A histidine on a loop of the target sits in a site that also offers hydrophobic helix faces and many charged side chains. The target is a pyruvate kinase C-terminal domain-containing protein from the Asgard group, possibly just one domain of it, and the binder is an antibody Fv. All structures and outcomes here are computed, not measured.

Target sequence: MSDVVETIVYFQKPGKENTEKTLKLAYEYAEEYNIPKIVIASTKGYTAAKALDIFTDLSKLIIVTHSTGFRKPGFQEMDQELLELLKKKEIDVLTTTHAFAGIDRAVRKKHGTWLFAELVAEVYRTFGQGTKVCAEIVVMAADAGLIPINQDVLAVAGTGRGADTIWQIAPANSHRFLELKLKKCLCKPL

Starting design: VH: QVQLQQSGAELVRPGTSVKMSCKAAGYDFRFAETGWIKQRPGHGLEWIGDIMAAFSLKNYNEKFKVKATLTADTSSVTAYMQLSSLTSEDSAIYYCTRDGEYGLDYWGQGTLVTVSA VL: DIVMTQSPSSLAMSVGQKVTLSCKSSQSLVDSWDIINYLAWYQQKPGQSPKMLVYFASNRYSGVPDRFIGSGSGTDFTLTISSVQAEDLADYFCQQDVSYPYTFGAGTKLELK

The two are predicted to dock like this:
């Protein structure tokens, strides 16, 4: 049994300019290694729109938005015309409570106290903001039943806008969170 | 090199429409949103809306949703804004902007619209 | 809509003085996915279009002199000009782009004596 040797792309700067390279790498890797799903964070729709342009087989694509109501009650930040386009193309779009920031964030905002899920997020951020979001959206997608639990998936996220981070992740439902495995990093900022 | 070149000043009558252009160069016009900003003396800067030319995705400030129509043509690398039912309150300088890596980091030179009888 | 409030509305200064401009937002400018503050500062000289000075609250845009210093987080932001120069005569605007519609402060006019 030999070790696995892989190349990791490290971006000099985080952010939106890395999006095309990140998405191409995610798609090529998923095709080569038969990864069934690519879970992508997109807030206003920039990353999702780029994915529609780059991906030939859209059946792998899952888009995770911000939860509705984060900015103001009942308001969804994702571009409505893009949401309609994604639905017409039968792409899974997940909009739900953030795994690391739901009720914990409300309690912190009122009482000034960090709670468990937000501390977990802080630990992941030592690997970059994109890493925290990658872990978060995989748990969200797993709990929504959008990904298989017994196969690895790719997670794509970024720092601010766009995409700059990819992890190959063994999924877990939130009540089994400690079984989540961030297995391979394909790219991230330095 | 990033460039945004806007069409020239317009002198128009109330009740008519005007269409202005913003020609882009030096970046991926299809996916970088082109925004539009209104500036009147004493009223500051108002964001009108933006458009992503890929898929023609548009976002409007609700205040301008009836007033302004945004379009883009990827073959000519040009964004357009049409203002309808002009009144004296529409007299302003209108800028186009590129929503780049860090936000609205490039601005056109502006198009002066003057609405007078 | 996120309301952006700037103070002061105008300020007269001598070359070499330190200037501090304030910008407050009606809501936090931090995106729920990350810790970036989506606050930009723009300079508009007479007869010109605005130019970006600062992005993400504290990062200077390419080519901006070191005397321009952005700071703050959440809802309270500051632009400091550490030693005002004659060419800094302009209007200064803060702007949020965390949420549609994007909104600007009313501006601060910097005048030189």
């Amino acid at each position: 049994m030999s070790d696995v040797v892989e190349t990791i792309v490290y971006f000099q700067k985080p952010g939106k300019e890395n999006t095309e390279k990140t998405l191409k790498l995610a798609y090529e890797y998923a095709e080569e290694y038969n990864i069934p799903k690519i879970v992508i964070a997109s807030t206003k729709g920039y990353t999702a729109a780029k994915a529609l342009d780059i991906f030939t087989d859209l059946s792998k694509l899952i888009i995770v938005t911000h939860s509705t109501g984060f900015r103001k009650p009942g308001f969804q930040e994702m571009d409505q015309e893009l949401l309609e386009l994604l639905k017409k193309k039968e792409i899974d779009v997940l909009t739900t409570t953030h795994a690391f920031a739901g009720i914990d964030r409300a309690v912190r905002k009122k009482h000034g106290t960090w709670l468990f899920a937000e501390l977990v997020a802080e630990v992941y951020r030592t690997f970059g903001q994109g890493t925290k979001v990658c872990a978060e959206i995989v748990v969200m997608a797993a709990d929504a039943g959008l990904i298989p639990i017994n196969q690895d998936v790719l997670a794509v996220a970024g720092t601010g806008r766009g995409a700059d981070t990819i992890w190959q992740i063994a999924p877990a439902n939130s009540h089994r969170f400690l079984e989540l495995k961030l297995k391979k990093c394909l790219c991230k900022p330095l | 090199q990033v460039q945004l070149q806007q069409s020239g000043a317009e002198l128009v009558r109330p009740g008519t429409s005007v269409k202005m252009s913003c020609k882009a160069a030096g970046y991926d016009f299809r996916f970088a949103e082109t925004g539009w900003i209104k500036q009147r003396p004493g009223h500051g800067l108002e964001w009108i809306g933006d458009i992503m030319a890929a898929f023609s995705l548009k976002n409007y400030n609700e205040k301008f949703k009836v007033k302004a129509t945004l379009t883009a043509d990827t073959s000519s690398v040009t964004a357009y804004m049409q203002l309808s039912s002009l009144t004296s309150e529409d007299s302003a300088i209108y800028y186009c902007t590129r929503d780049g890596e860090y936000g609205l980091d490039y601005w056109g030179q502006g198009t002066l619209v003057t609405v007078s009888a | 809509d996120i309301v952006m409030t700037q103070s002061p509305s105008s300020l007269a200064m001598s070359v070499g003085q330190k200037v501090t401009l304030s910008c407050k937002s009606s809501q936090s400018l931090v995106d729920s996915w990350d810790i970036i503050n989506y606050l930009a500062w723009y300079q508009q000289k007479p007869g010109q279009s605005p130019k970006m000075l600062v992005y993400f609250a504290s990062n200077r845009y390419s080519g901006v002199p070191d005397r321009f210093i952005g700071s703050g987080s959440g809802t309270d932001f500051t632009l400091t000009i550490s030693s005002v120069q004659a060419e800094d005569l302009a209007d200064y605007f803060c702007q949020q782009d965390v949420s549609y519609p994007y909104t600007f402060g009313a501006g601060t006019k910097l005048e030189l004596k």

Numbering runs sequentially along each chain, not by an antibody scheme. Binder residues are marked heavy or light; all others belong to the target. Each mutant is made from, and compared with, the working design, the best so far.

Problem. Determine whether the light Ser32Gln mutant is predicted to retain, exceed or fall short of the starting design's binding.

Solution. It falls far short and is dropped. In CDR-L1, light Ser32 hydrogen-bonds to His66 and rests against Phe70. The mutant has no reliable modelled placement, so contacts cannot explain the loss.

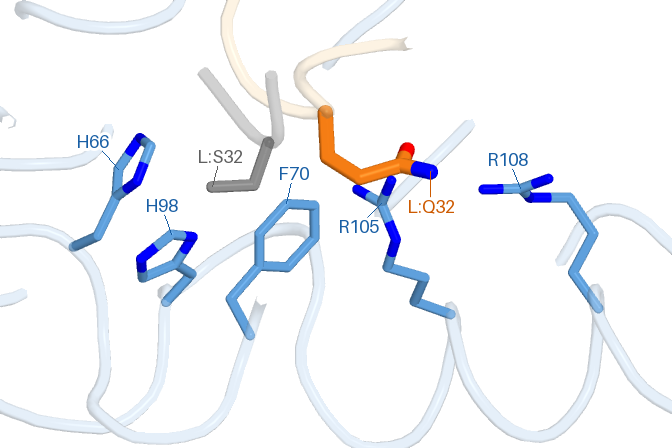
Light Ser32Gln, overlaid on the earlier pose near His66 and Phe70, with the old side chain gray, the new one orange and target residues blue. Dashes in these pictures mark polar contacts in a single prediction; the text follows the consensus of the predictions, so the two can differ.

Problem. Does light Ser28Ala make the predicted association less stable?

Solution. No, it becomes more stable, and this mutant becomes the working design. Either residue at this CDR-L1 position bonds to Arg71 through its backbone, so the hydroxyl seems dispensable. Light Trp33 and light Ile35 gain contacts with Arg125, while light Asp31 trades its hydrogen bond to His66 for packing. The benefit may come from the loop resettling.

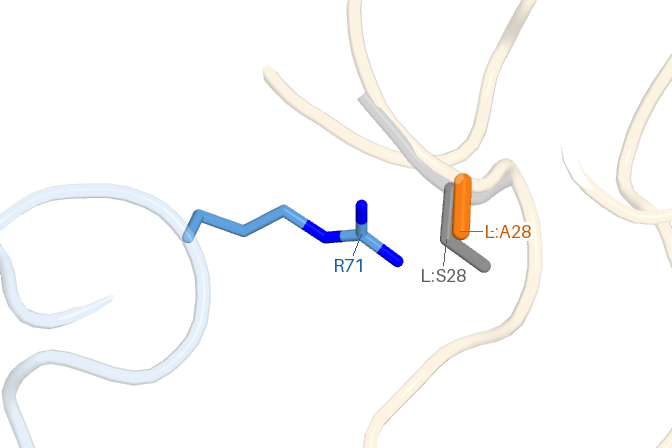
Light Ser28Ala beside Arg71.

Problem. Suppose light Trp33Leu is introduced. What happens to predicted binding?

Solution. It weakens greatly, and the tryptophan stays. This CDR-L1 residue nestles among Ala41, Val64, Thr65, His66, His98, Val133 and Ile137, hydrogen-bonds to His98, and bonds through its backbone to Arg125, Gln129 and Lys132. The mutant cannot be placed with confidence. Leucine is probably too small for this pocket, and it lacks a side-chain hydrogen-bond donor.

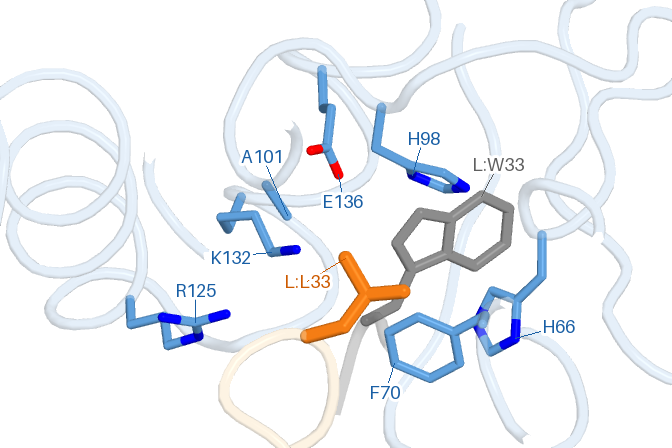
Light Trp33Leu with His66, His98, Arg125 and Lys132.

Problem. Say whether the heavy Phe55Leu mutant gains or loses predicted affinity.

Solution. It loses affinity and is set aside. In CDR-H2, heavy Phe55 covers Ala49, Leu52 and Leu85. Leucine keeps Ala49 and Leu85 but misses Leu52, suggesting that this hydrophobic helical patch needs the ring's reach. A new bond from light Trp33 to His66 does not compensate.

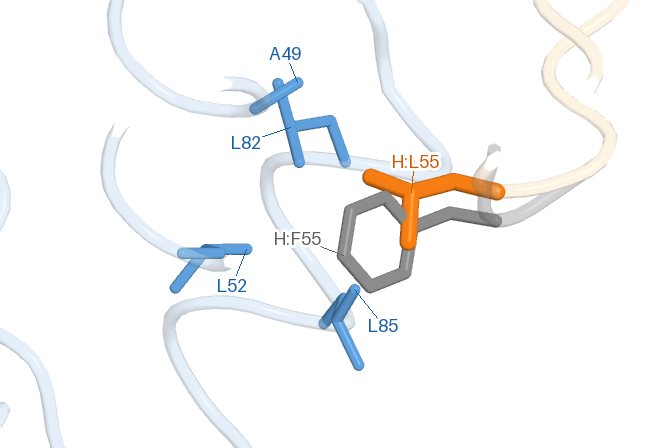
Heavy Phe55Leu among Ala49, Leu52 and Leu85.

Problem. Determine whether heavy Glu101Asn retains, exceeds or falls short of the working design's predicted binding.

Solution. It exceeds it and is carried forward. In CDR-H3, heavy Glu101 lies along Gly15, Lys16 and Glu17 and bonds to the backbone of the last two, but its negative charge sits close to Glu17. Neutral asparagine keeps the packing and backbone bond at Glu17, presumably without that repulsion. Hydrogen bonds also form from heavy Gly100 to Lys16, heavy Tyr102 to Glu17 and light Asp31 to His66, while light Trp33 loses its bond to Arg125.

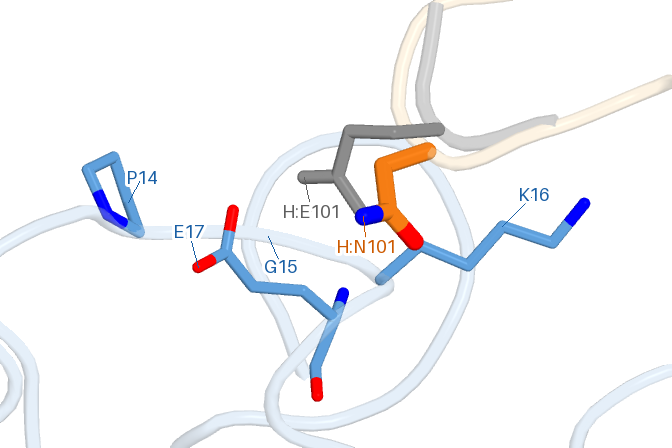
Heavy Glu101Asn near Gly15, Lys16 and Glu17.

Problem. Does heavy Tyr102Arg make the modelled association less stable?

Solution. Yes, much less stable, so the tyrosine remains. This CDR-H3 residue hydrogen-bonds to Glu17. Arginine could in principle pair with that acid, but no convincing complex emerges. Nearby Lys13 may repel it, or the loop may depend on the aromatic ring.

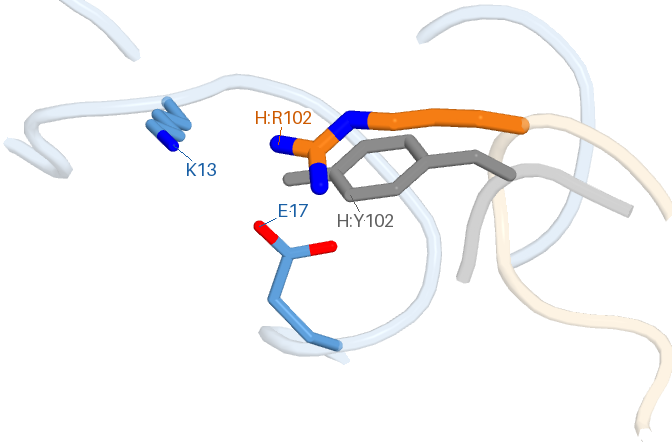
Heavy Tyr102Arg near Lys13 and Glu17.

Problem. Suppose heavy Ser56Ala is introduced. How does predicted binding respond?

Solution. It hardly changes, and the working design stands. Serine and alanine at this CDR-H2 position both only graze Glu81, so the hydroxyl probably contributes little.

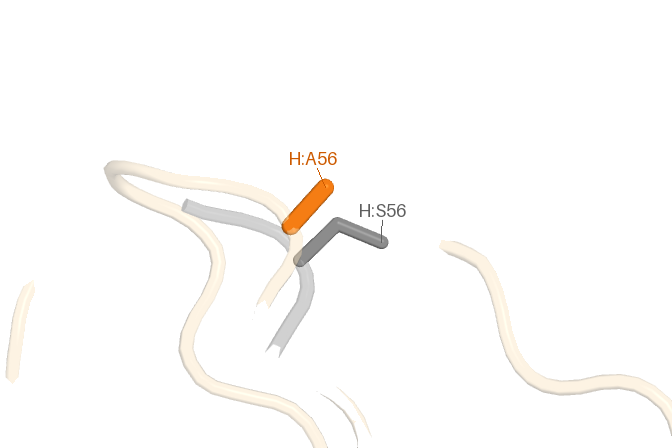
Heavy Ser56Ala, with no target residue close enough to draw.

Problem. Say whether the heavy Gly100Arg mutant gains or loses computed affinity.

Solution. It loses a great deal and is discarded. The CDR-H3 glycine bonds to Lys16 through its backbone, whereas the mutant's position on the target is uncertain. A long, positive side chain may crowd the loop or repel that lysine.

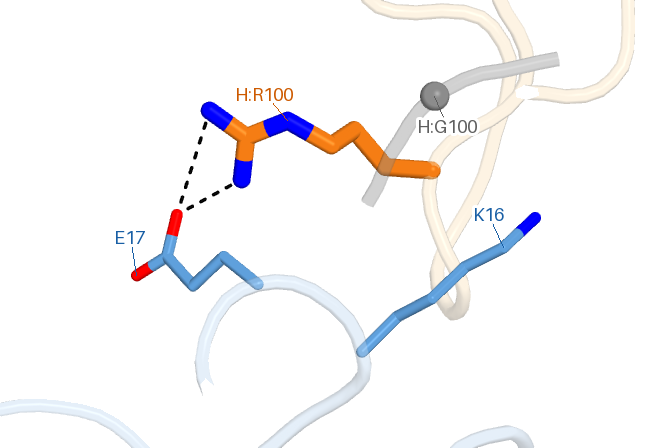
Heavy Gly100Arg beside Lys16 and Glu17.

Problem. Determine whether heavy Lys58Arg retains, exceeds or falls short of the working design's predicted binding.

Solution. It roughly retains it and is not adopted. The CDR-H2 lysine merely brushes Asp79 and Glu81. Arginine keeps the charge and bonds to Glu81 through its backbone, which apparently adds little at this edge of the interface.

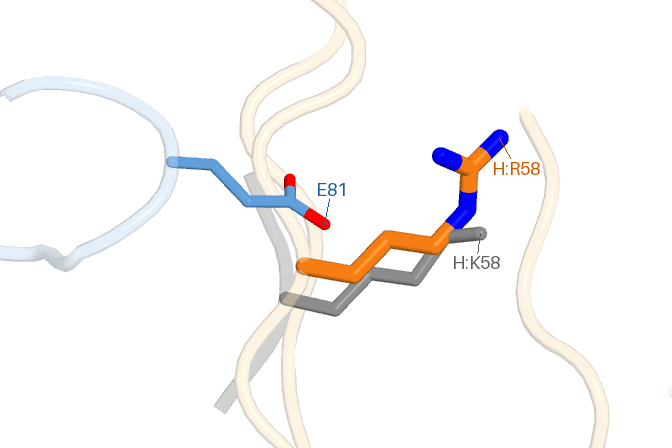
Heavy Lys58Arg near Glu81.

Problem. Does heavy Phe31Tyr make the predicted association less stable?

Solution. Yes, markedly so, and phenylalanine is kept. In CDR-H1, it lies against Ala49, Lys50 and Asp53. Tyrosine exchanges Ala49 for Tyr46 and hydrogen-bonds to Asp53, but the salt bridge from heavy Arg30 to Asp53 disappears. So do the contacts of heavy Leu57 with Glu81 and heavy Gly100 with Lys16, although heavy Glu33 now pairs with Lys16. The added hydroxyl seems to unsettle more than it secures.

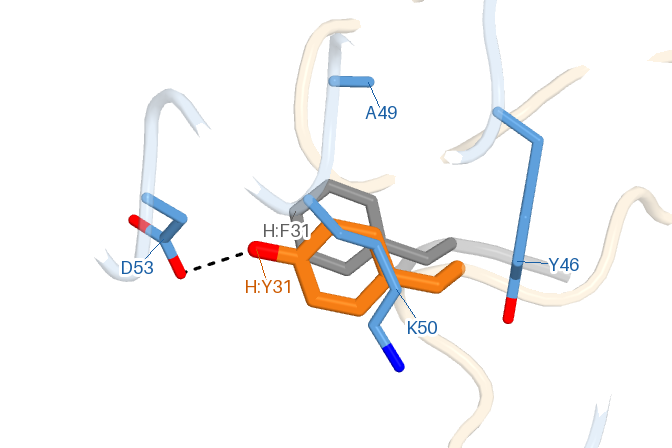
Heavy Phe31Tyr with Tyr46, Ala49, Lys50 and Asp53.

Problem. Suppose light Ser32Gln is introduced into the present working design. What happens to predicted binding?

Solution. It improves, and the replacement is kept. Serine here touches Phe70 and bonds to His66 and, through its backbone, Arg105. Glutamine fits against His66, Phe70 and His98, and hydrogen-bonds to His98 and to both the side chain and backbone of Ser67, as suits a longer amide. Light Trp33 regains Arg125 and light Tyr38 bonds to Gly160, while the bonds from light Asp31 to His66 and light Val98 to Arg161 vanish. This replacement fared very poorly in the starting design, so its value appears to depend on light Ser28Ala, heavy Glu101Asn or both.

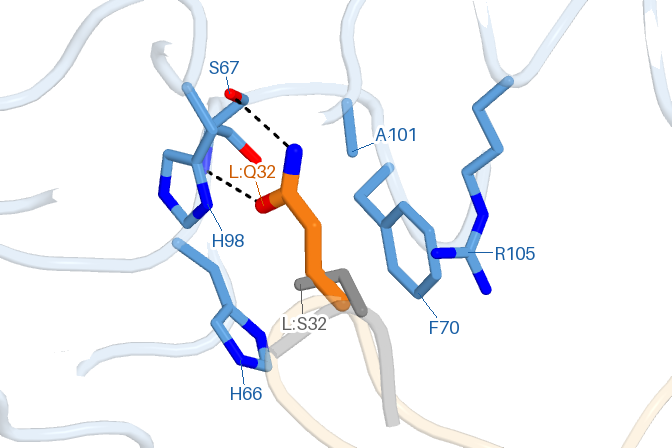
Light Ser32Gln among His66, Ser67, Phe70 and His98.

Problem. Say whether the heavy Asn101Lys mutant gains or loses predicted affinity.

Solution. It loses affinity sharply, so asparagine stays. The amide's packing and backbone bond at Glu17 give way to no dependable binding arrangement. With Lys16 adjoining Glu17, either charge may meet a like one, which would explain why neutral asparagine outperforms both glutamate and lysine.

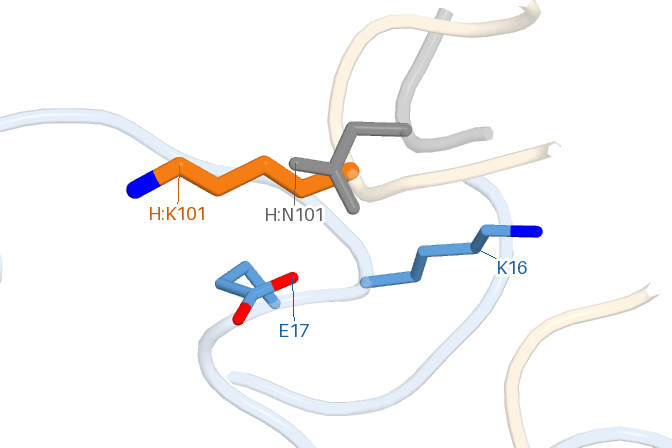
Heavy Asn101Lys beside Lys16 and Glu17.

Problem. Determine whether light Tyr38Val retains, exceeds or falls short of the working design's predicted binding.

Solution. It falls far short and is rejected. The CDR-L1 tyrosine leans on Gly160 and Arg161 and bonds to the Gly160 backbone. Valine makes no lasting contact, probably being too short. New links from heavy Glu33 to Lys16 and light Gln32 to Arg105 do not make up for it.

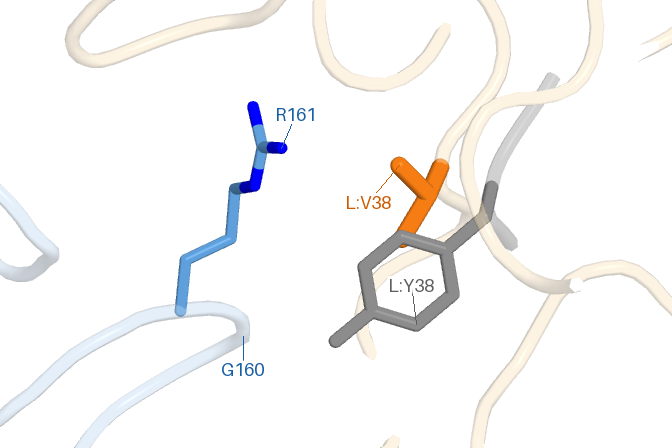
Light Tyr38Val near Gly160 and Arg161.

Problem. Does light Ala28Leu make the modelled association less stable?

Solution. No, stability is about the same, and alanine is retained. Leucine preserves the backbone bond to Arg71 and also reaches Lys109, but touching that flexible side chain seems to be worth little.

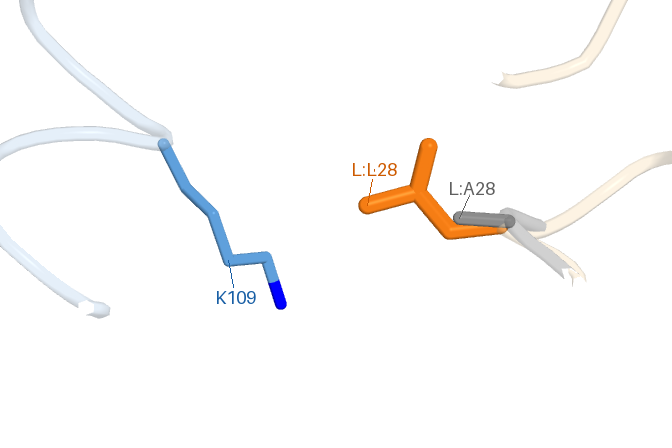
Light Ala28Leu near Lys109.

Problem. Suppose light Tyr102Leu is introduced. What becomes of predicted binding?

Solution. It changes little, and the working design is unaltered. The CDR-L3 tyrosine hydrogen-bonds to Lys44, whereas leucine has no consistent target contact. That bond may be dispensable, or offset by a new backbone bond from heavy Lys58 to Glu81.

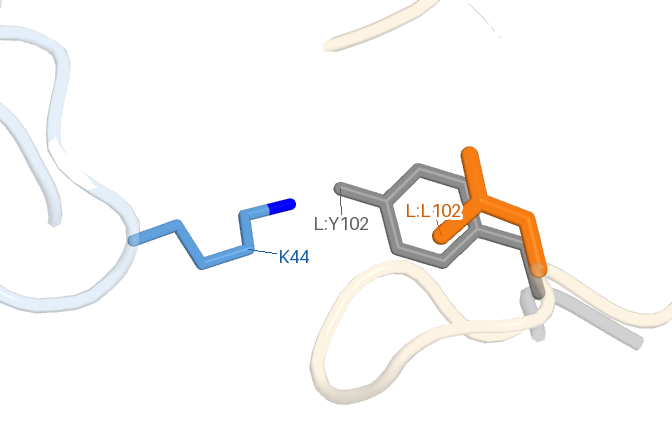
Light Tyr102Leu near Lys44.

The best design overall carries light Ser28Ala + heavy Glu101Asn + light Ser32Gln. It is predicted to bind far better than the starting design, with a confidently modelled interface.

Final design: VH: QVQLQQSGAELVRPGTSVKMSCKAAGYDFRFAETGWIKQRPGHGLEWIGDIMAAFSLKNYNEKFKVKATLTADTSSVTAYMQLSSLTSEDSAIYYCTRDGNYGLDYWGQGTLVTVSA VL: DIVMTQSPSSLAMSVGQKVTLSCKSSQALVDQWDIINYLAWYQQKPGQSPKMLVYFASNRYSGVPDRFIGSGSGTDFTLTISSVQAEDLADYFCQQDVSYPYTFGAGTKLELK

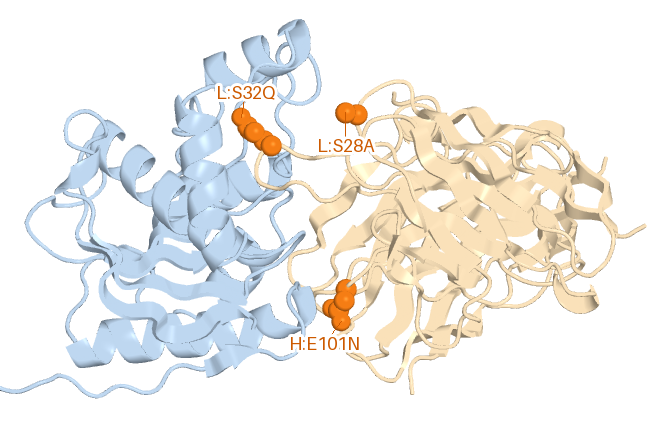
The final complex, with the target pale blue, the binder pale orange and side chains that differ from the start as orange spheres.

Against this target, the predictions favor large aromatic anchors: light Trp33 in the pocket by His66 and Val133, light Tyr38 against Gly160 and Arg161, and heavy Phe31 and heavy Phe55 on the helical face around Ala49. Near Lys16 and Glu17, they favor glycine at heavy 100, a neutral amide at heavy 101 and tyrosine at heavy 102. Glutamine suits light 32, reaching Ser67 and His98, but only with the other two replacements present among the designs tried. Light 28 holds Arg71 through its backbone and does well with alanine or leucine, while heavy 56, heavy 58 and light 102 tolerate the replacements tried. The predictions argue against shrinking light Trp33, light Tyr38 or heavy Phe55, adding a hydroxyl to heavy Phe31, and placing positive charge at heavy 100 to 102.